The target was a YlxR domain-containing protein, with this sequence: MDPVRTCIGCRSRAPRSSLLRVVAQQSRVLADTSAVLPGRGAWLHPTLECLRLAQRRRAFGRALRVTGELDTSDLENRLNG

The starting minibinder, which served as the first template, had this sequence: HRKAISNLIDIIQSIQDTNTVIIEELEELVESGGDSGKARAMISILERIDDILDTIIAILKIILNQ

Predicted structure:
């Protein structure tokens, strides 16, 4: 049974296996492709569309429970290919 | 036992996901100038629930690793 999570970009439910886990460390949003990093995580479709939706709504801070600016450039670079 | 605990963590995290979406919608209502007093009270309650769920998950993860 594949658990269901919600993409923080488009707010759609999806199988966890179809989503990329992200975590906040040192005011940076990091991709956790193996879902092994400790702490609170959030899930995102691995597309630039969902990344930009999450950035526009400032969803990373809410979902990860982090105040202040978060640097999403590492995640953006990963998704730009 | 381990499978059951893992399933419970997944369910709780799914509840947290829904809770976060509701909070985002309430924050949008507050920003639009609607009934902000009740919306802010609801946001506060939902944030407290999320904190409790985080604590439960932390305990369950400790049990899972024993």

Nothing here was measured in a laboratory: the structures were computed, and each effect was called from a structure prediction model's own score for the interface.

The first variant, D17Q/E31D, was predicted to be strongly deleterious, so the template was kept. In the template, D17 on helix 1 formed a salt bridge with target R5, and its side chain hydrogen-bonded to the backbone of target T6. E31, further along the helix, had no steady partner. The variant's placement was too uncertain to read new contacts. Glutamine is polar but uncharged, so the loss of the ionic partner for R5 probably contributed.

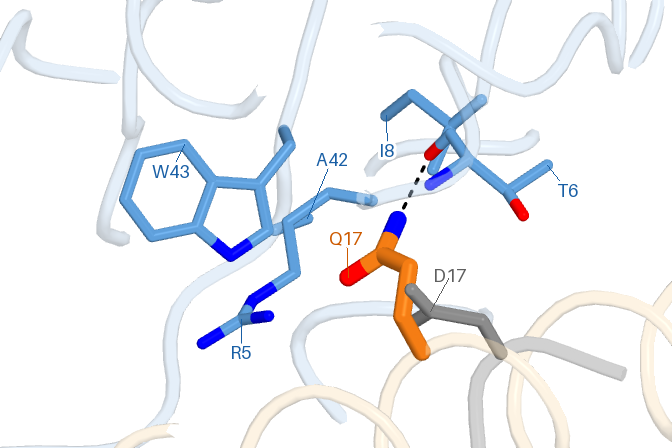
Close-up of D17Q, with the old side chain in gray, the new one in orange and target residues R5, T6, I8, A42 and W43 in blue. Each close-up shows one of several predicted models, with close polar atoms joined by dashes; the text counts only contacts that most of the models share.

V21T/E27R/E31R came next and was predicted to be deleterious; the template stayed. On helix 1, V21 lay at the edge of target T6 and R11, E27 formed a salt bridge with target R62, and E31 had no lasting contact. No trustworthy pose emerged for the variant. E27R replaced a negative charge with a positive one opposite an arginine, and the expected repulsion is a plausible reason for the drop.

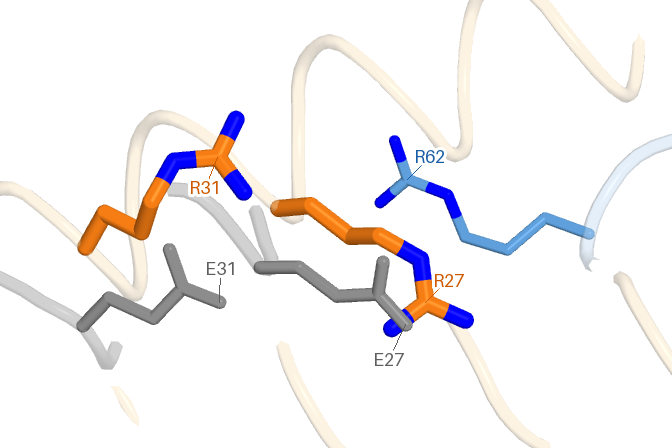
Close-up of E27R and E31R, with target residue R62.

The variant E47N/D54K moved to helix 2 and scored far below the template, which was retained. E47 had only grazed target R65, whereas D54 had formed a salt bridge with target R40. The variant's binding mode could not be predicted reliably. Lysine at 54 would have brought a positive charge towards R40, so charge repulsion may have been involved, although E47N was not tested separately.

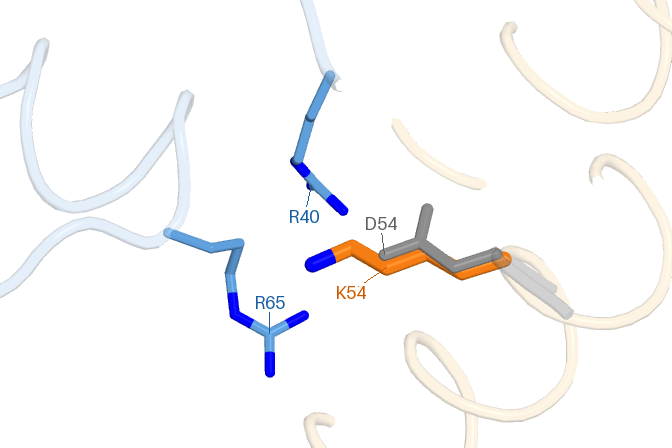
Close-up of D54K, laid onto the earlier design's pose, with target residues R40 and R65.

D10K/D17S/E27I, all on helix 1, was predicted to be highly damaging, and the template did not change. D10 had packed on target P3 and paired with target R16, D17 had engaged R5 and T6, and E27 had paired with R62. The replacements' contacts could not be resolved. Together they removed three negative charges from an arginine-rich surface and added one positive charge, which probably weakened the predicted electrostatic attraction.

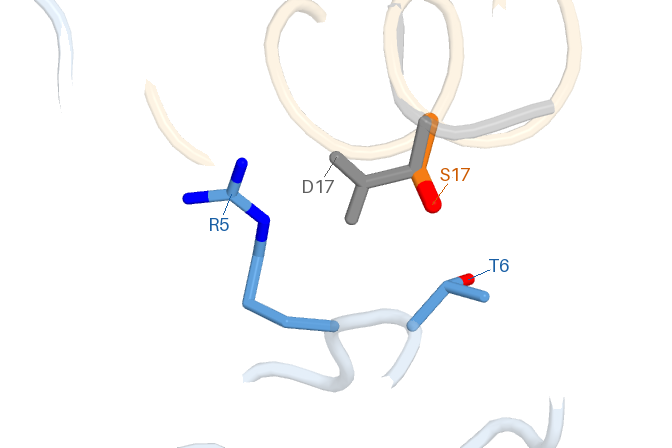
Close-up of D17S, laid onto the earlier design's pose, with target residues R5 and T6.

E25P/E27N/D50N was also predicted to be strongly deleterious, and the template was carried on. E25 on helix 1 had made only marginal contact with target R11. E27 had held R62, and D50 on helix 2 had bridged both R40 and R65. Again, the modelled complex was too uncertain for its new contacts to be described. Asparagine cannot supply the negative charge of glutamate or aspartate, a likely handicap here, but proline within a helix could have contributed too.

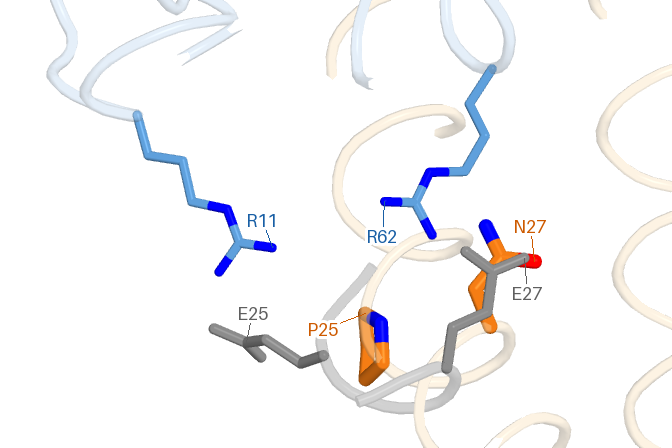
Close-up of E27N and E25P, with target residues R11 and R62.

Q16D/V21E/D51S scored far below the template, which remained in place. Q16 had lightly touched target R40, V21 had sat beside T6 and R11, and D51 on helix 2 had formed a salt bridge with R65. The variant gave no dependable arrangement at the interface. Serine's lack of charge would have cost D51's ionic pairing, yet two new acids were added near arginines, so the contacts do not fully explain the result.

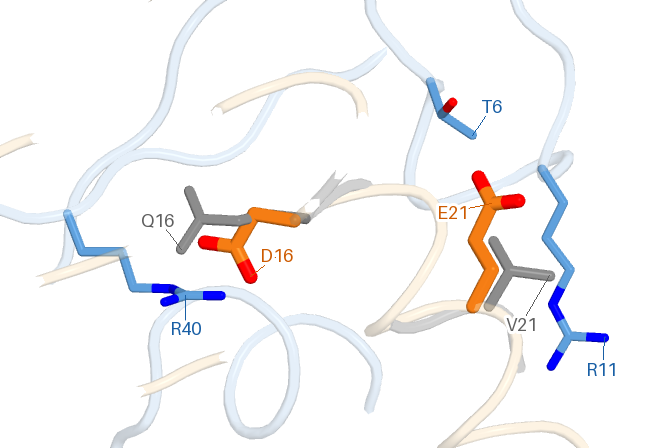
Close-up of V21E and Q16D, laid onto the earlier design's pose, with target residues T6, R11 and R40.

With D10E/S14L/E28N, the prediction was again deleterious, though less severely, and the template was kept. D10 had contacted target P3 and R16, S14 had brushed against V4, and E28 had formed a salt bridge with R11. The new contacts were unclear. D10E preserved the negative charge, whereas E28N removed one opposite R11; that loss may have mattered, but the three mutations were not separated.

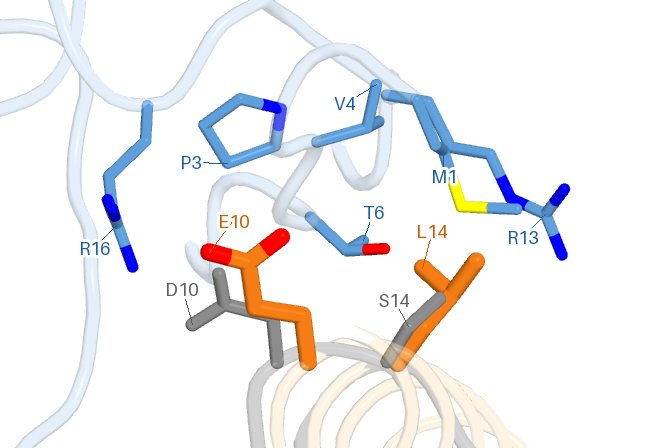
Close-up of D10E and S14L, with target residues M1, P3, V4, T6, R13 and R16.

Q13E/Q16R/E24I was predicted to be neutral overall, so the template was not replaced. This time the contacts could be read. E13 exchanged Q13's hydrogen bond and packing for a salt bridge with target R5, while R16 packed on R40 despite their like charges. I24 gave up E24's contacts with R11 and packed on R57, A59 and R62. D10 gained a salt bridge with R5, and T20 gained a hydrogen bond to R40 and packing on R62. D17 lost its T6 contacts, and E28 lost its R11 salt bridge. These gains and losses may have offset one another.

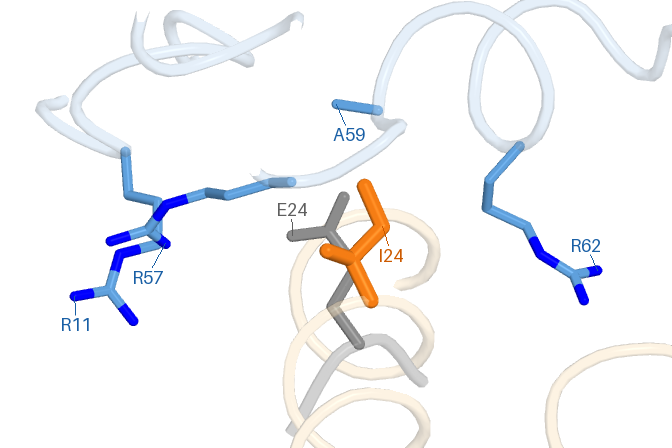
Close-up of E24I, with target residues R11, R57, A59 and R62.

The variant Q13Y/E31Q/D54N was predicted to be strongly damaging, leaving the template unchanged. Q13 had hydrogen-bonded to and packed on target R5, E31 had lacked a steady contact, and D54 had paired with R40. The variant's pose was not reliable. Tyrosine is much bulkier than glutamine and may have fitted poorly near R5, but the loss of charge at 54 was tested at the same time.

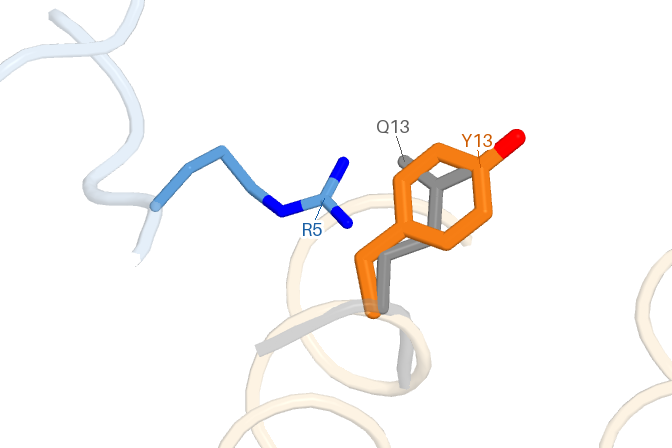
Close-up of Q13Y, laid onto the earlier design's pose, with target residue R5.

T18R/T20D/E31R was predicted to be tolerated, with no meaningful change, and the template stayed. R18 gained a hydrogen bond to target T6 but lay close to the like-charged R13. D20 formed a salt bridge with R65, while D51 lost its own bridge to that residue. R31 remained without a steady contact. One acidic partner for R65 had largely replaced another, which may explain the small net effect.

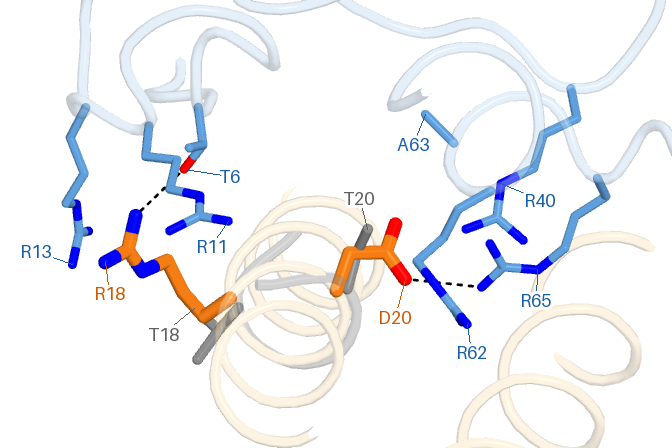
Close-up of T20D and T18R, with target residues T6, R11, R13, R40, R62, A63 and R65.

E24I/E25M/E31R was predicted to be highly advantageous and became the new template. I24 replaced E24's salt bridge and packing at target R11 with packing on R57, A59 and R62. M25 packed on R11, where E25 had made only slight contact, and R31 packed on R58 despite the like charge. T20 also gained packing on A63, and D54 a salt bridge with R65. The added nonpolar surface of isoleucine and methionine probably helped, but no single mutation can be credited.

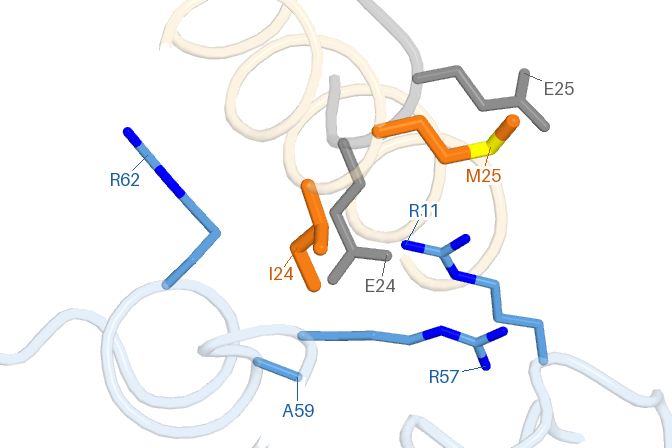
Close-up of E24I and E25M, with target residues R11, R57, A59 and R62.

On this template, Q13E/S14D/E27D was predicted to be deleterious and was not carried forward. E13 and D14 replaced hydrogen bonds to target R5 and R13 with salt bridges, and D27 kept the bridge to R62. D10 gained a salt bridge and a backbone hydrogen bond to R5, and V21 packed on T6. D17, however, lost its hydrogen bond to T6's backbone and its packing there. That loss is a possible reason, but it had also accompanied a neutral result earlier, so the explanation is incomplete.

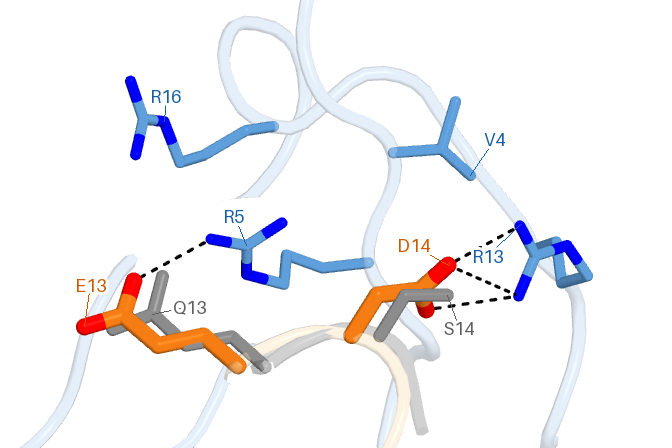
Close-up of S14D and Q13E, with target residues V4, R5, R13 and R16.

D17Y/E27M/D54H scored far below the template, which was retained. Y17 packed on target R5, T6, I8, A42 and W43 and hydrogen-bonded to the backbones of T6 and W43, but it lost the salt bridge with R5. M27 still packed on R62 without pairing with it, and H54 barely reached R40. V21, I24 and E28 gained packing on T6, A63 and R57 respectively, while D10 lost P3 and R16, and Q13 its hydrogen bond to R5. The broader packing apparently did not compensate for the lost ionic contacts.

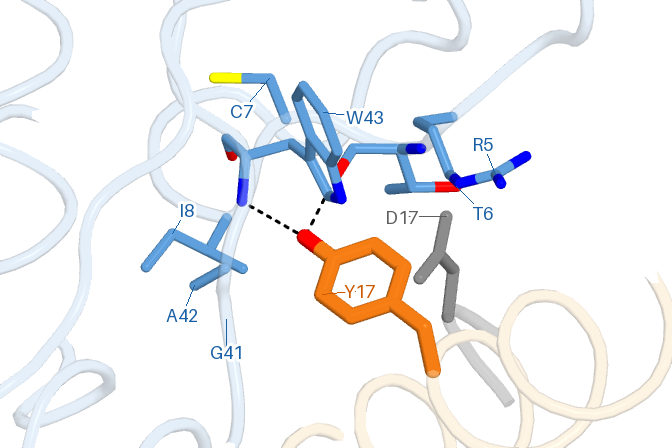
Close-up of D17Y, with target residues R5, T6, C7, I8, G41, A42 and W43.

Q13E/T18Q/D54S was predicted to be beneficial and became the template. E13 kept its packing on target R5 and added a salt bridge, while Q18 gained a hydrogen bond to T6. S54 gave up D54's bridges to R40 and R65, but T20 gained a hydrogen bond to R40. Glutamate's negative charge suits R5, a plausible contribution to the gain, although the combination does not isolate it.

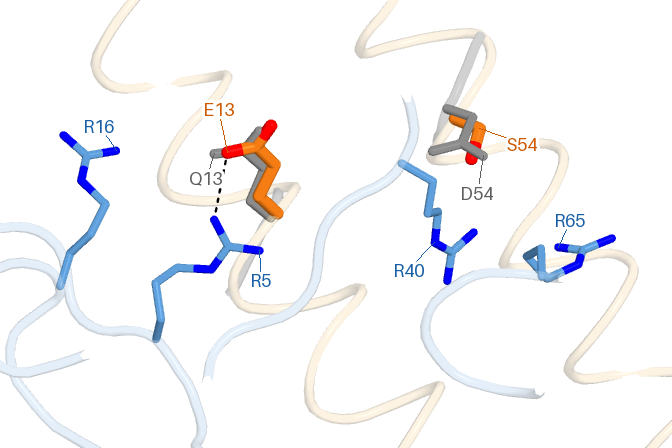
Close-up of Q13E and D54S, with target residues R5, R16, R40 and R65.

S14D/E27D was then predicted to be advantageous and was carried forward. S14 had only skimmed target V4, R5 and R13; D14 formed a salt bridge with R13. D27 retained the bridge to R62 and also packed on it, while E47 lost its packing there. The new negative charge opposite R13 probably helped, but its effect was not separated from that of E27D.

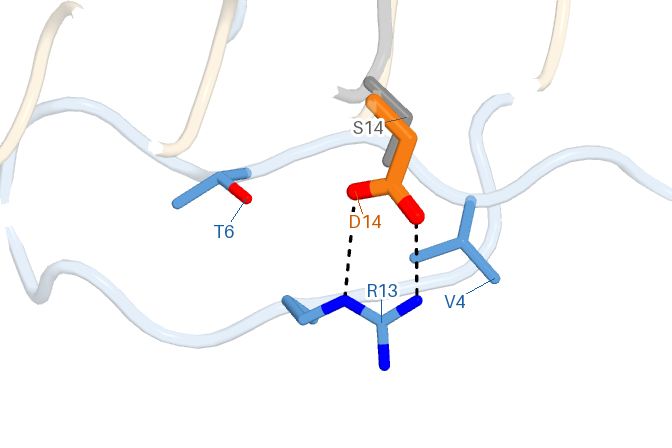
Close-up of S14D, with target residues V4, T6 and R13.

S6Q/I12T/L64K was predicted to be neutral, and the template stayed. None of the three positions had a steady target contact before or after mutation. The only recorded loss was D10's salt bridge with target R16. The lack of direct contact at the mutated positions is consistent with the small effect.

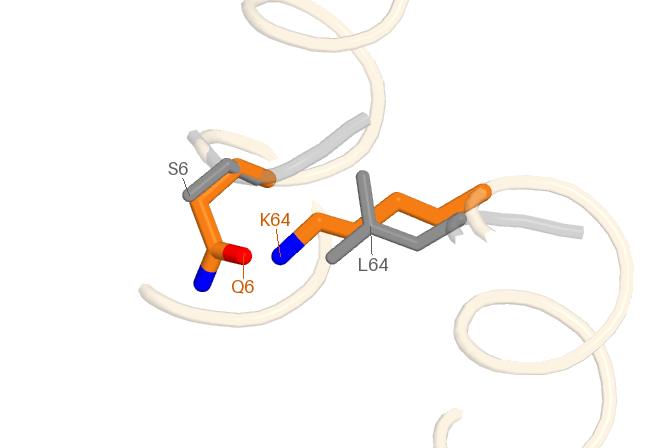
Close-up of S6Q and L64K, with no target residue close enough to be drawn.

I23A/L29K scored below the template and was not adopted. A23 still packed on target R62, as I23 had, while position 29 touched nothing on the target in either form. E47 gained packing on R65. Alanine offers less nonpolar surface than isoleucine, which may have weakened the packing, but the contacts do not settle which mutation was responsible.

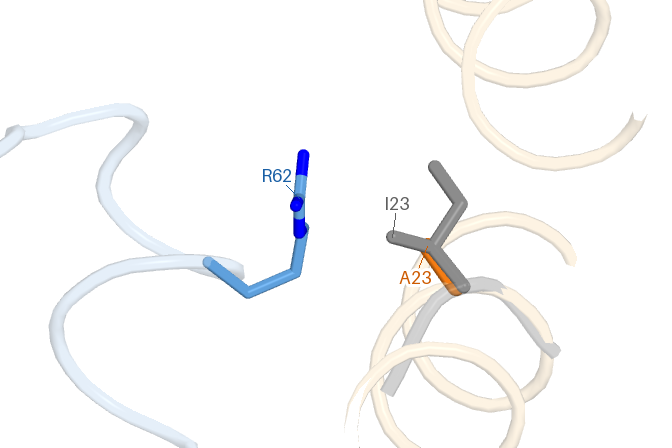
Close-up of I23A, with target residue R62.

D10H/I12T was predicted to be tolerated, about level with the template, which was kept. H10 still packed on target P3 but lost the salt bridge with R16. Position 12 remained without contact. T20 also lost its hydrogen bond to R40, and I24 its packing on R62. Retained packing on P3 may have helped limit the effect.

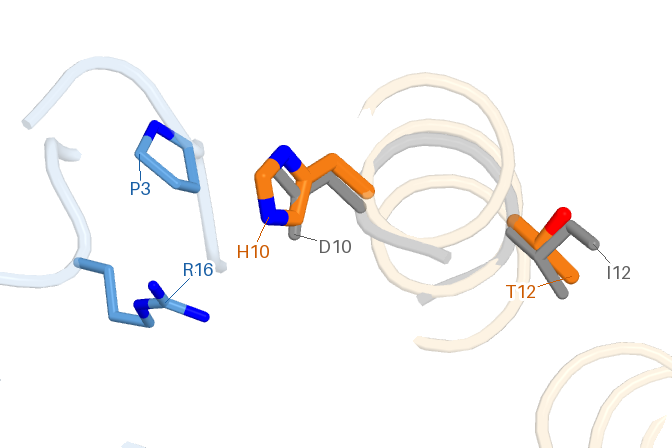
Close-up of D10H and I12T, with target residues P3 and R16.

D10H/I52T was likewise predicted to be neutral and did not replace the template. H10 again kept target P3 and lost R16, while position 52 on helix 2 had no steady contact in either form. I24 lost its packing on R62. As before, contact with P3 may have partly cushioned the loss of the salt bridge.

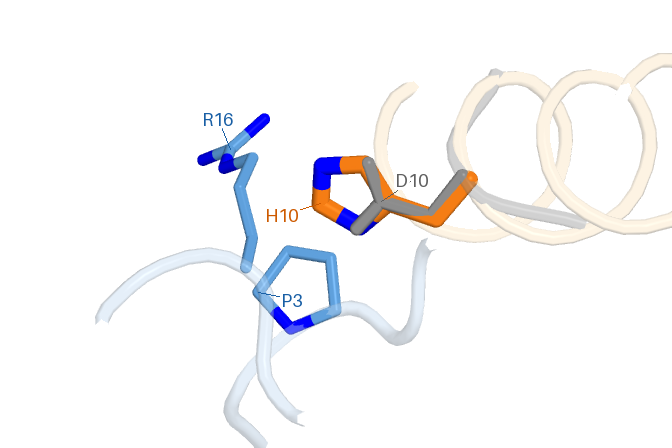
Close-up of D10H, with target residues P3 and R16.

The best design overall was therefore the S14D/E27D variant, which also carried E24I/E25M/E31R and Q13E/T18Q/D54S and scored far above the start. Its sequence was: HRKAISNLIDIIEDIQDQNTVIIIMLDELVRSGGDSGKARAMISILERIDDILSTIIAILKIILNQ

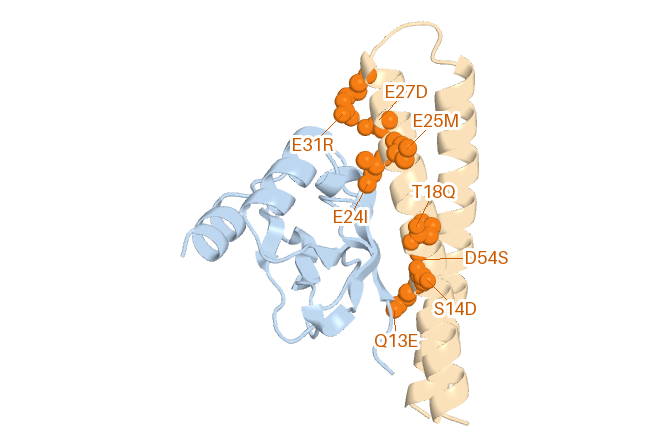
The whole final complex, with the target in pale blue, the binder in pale orange and the side chains that differ from the start as orange spheres.

The predictions favored a binder whose first helix met this arginine-rich target with well-placed acids. D17 was the most consistent position: glutamine, serine and tyrosine all appeared in strongly deleterious variants, although never alone. Aspartate there served both R5 and T6. An acid was also favored at 27, facing R62; arginine, isoleucine, asparagine and methionine all occurred in losing combinations. E13 and D14 suited R5 and R13 in the final design, but their mixed earlier results show that context mattered.

Nonpolar side chains had a place beside these charges. I23, I24 and M25 packed around R62, A59 and R11, and the predictions favored keeping that surface, with the caveat that its mutations were tested in groups. Q18 added a polar contact with T6.

On helix 2, D50 and D51 supplied acids for R40 and R65, and losing either coincided with a poor prediction. Position 54 was more permissive: serine was accepted in a beneficial combination, whereas lysine, asparagine and histidine appeared in poor ones. D10 was also flexible, since histidine was tolerated twice.

The main thing to avoid was removing several acids at once or pointing new positive charges at the target's arginines without compensating contacts. This was not absolute, as R31 packed on R58 in the best design. Bulk alone was no substitute for charge at position 17.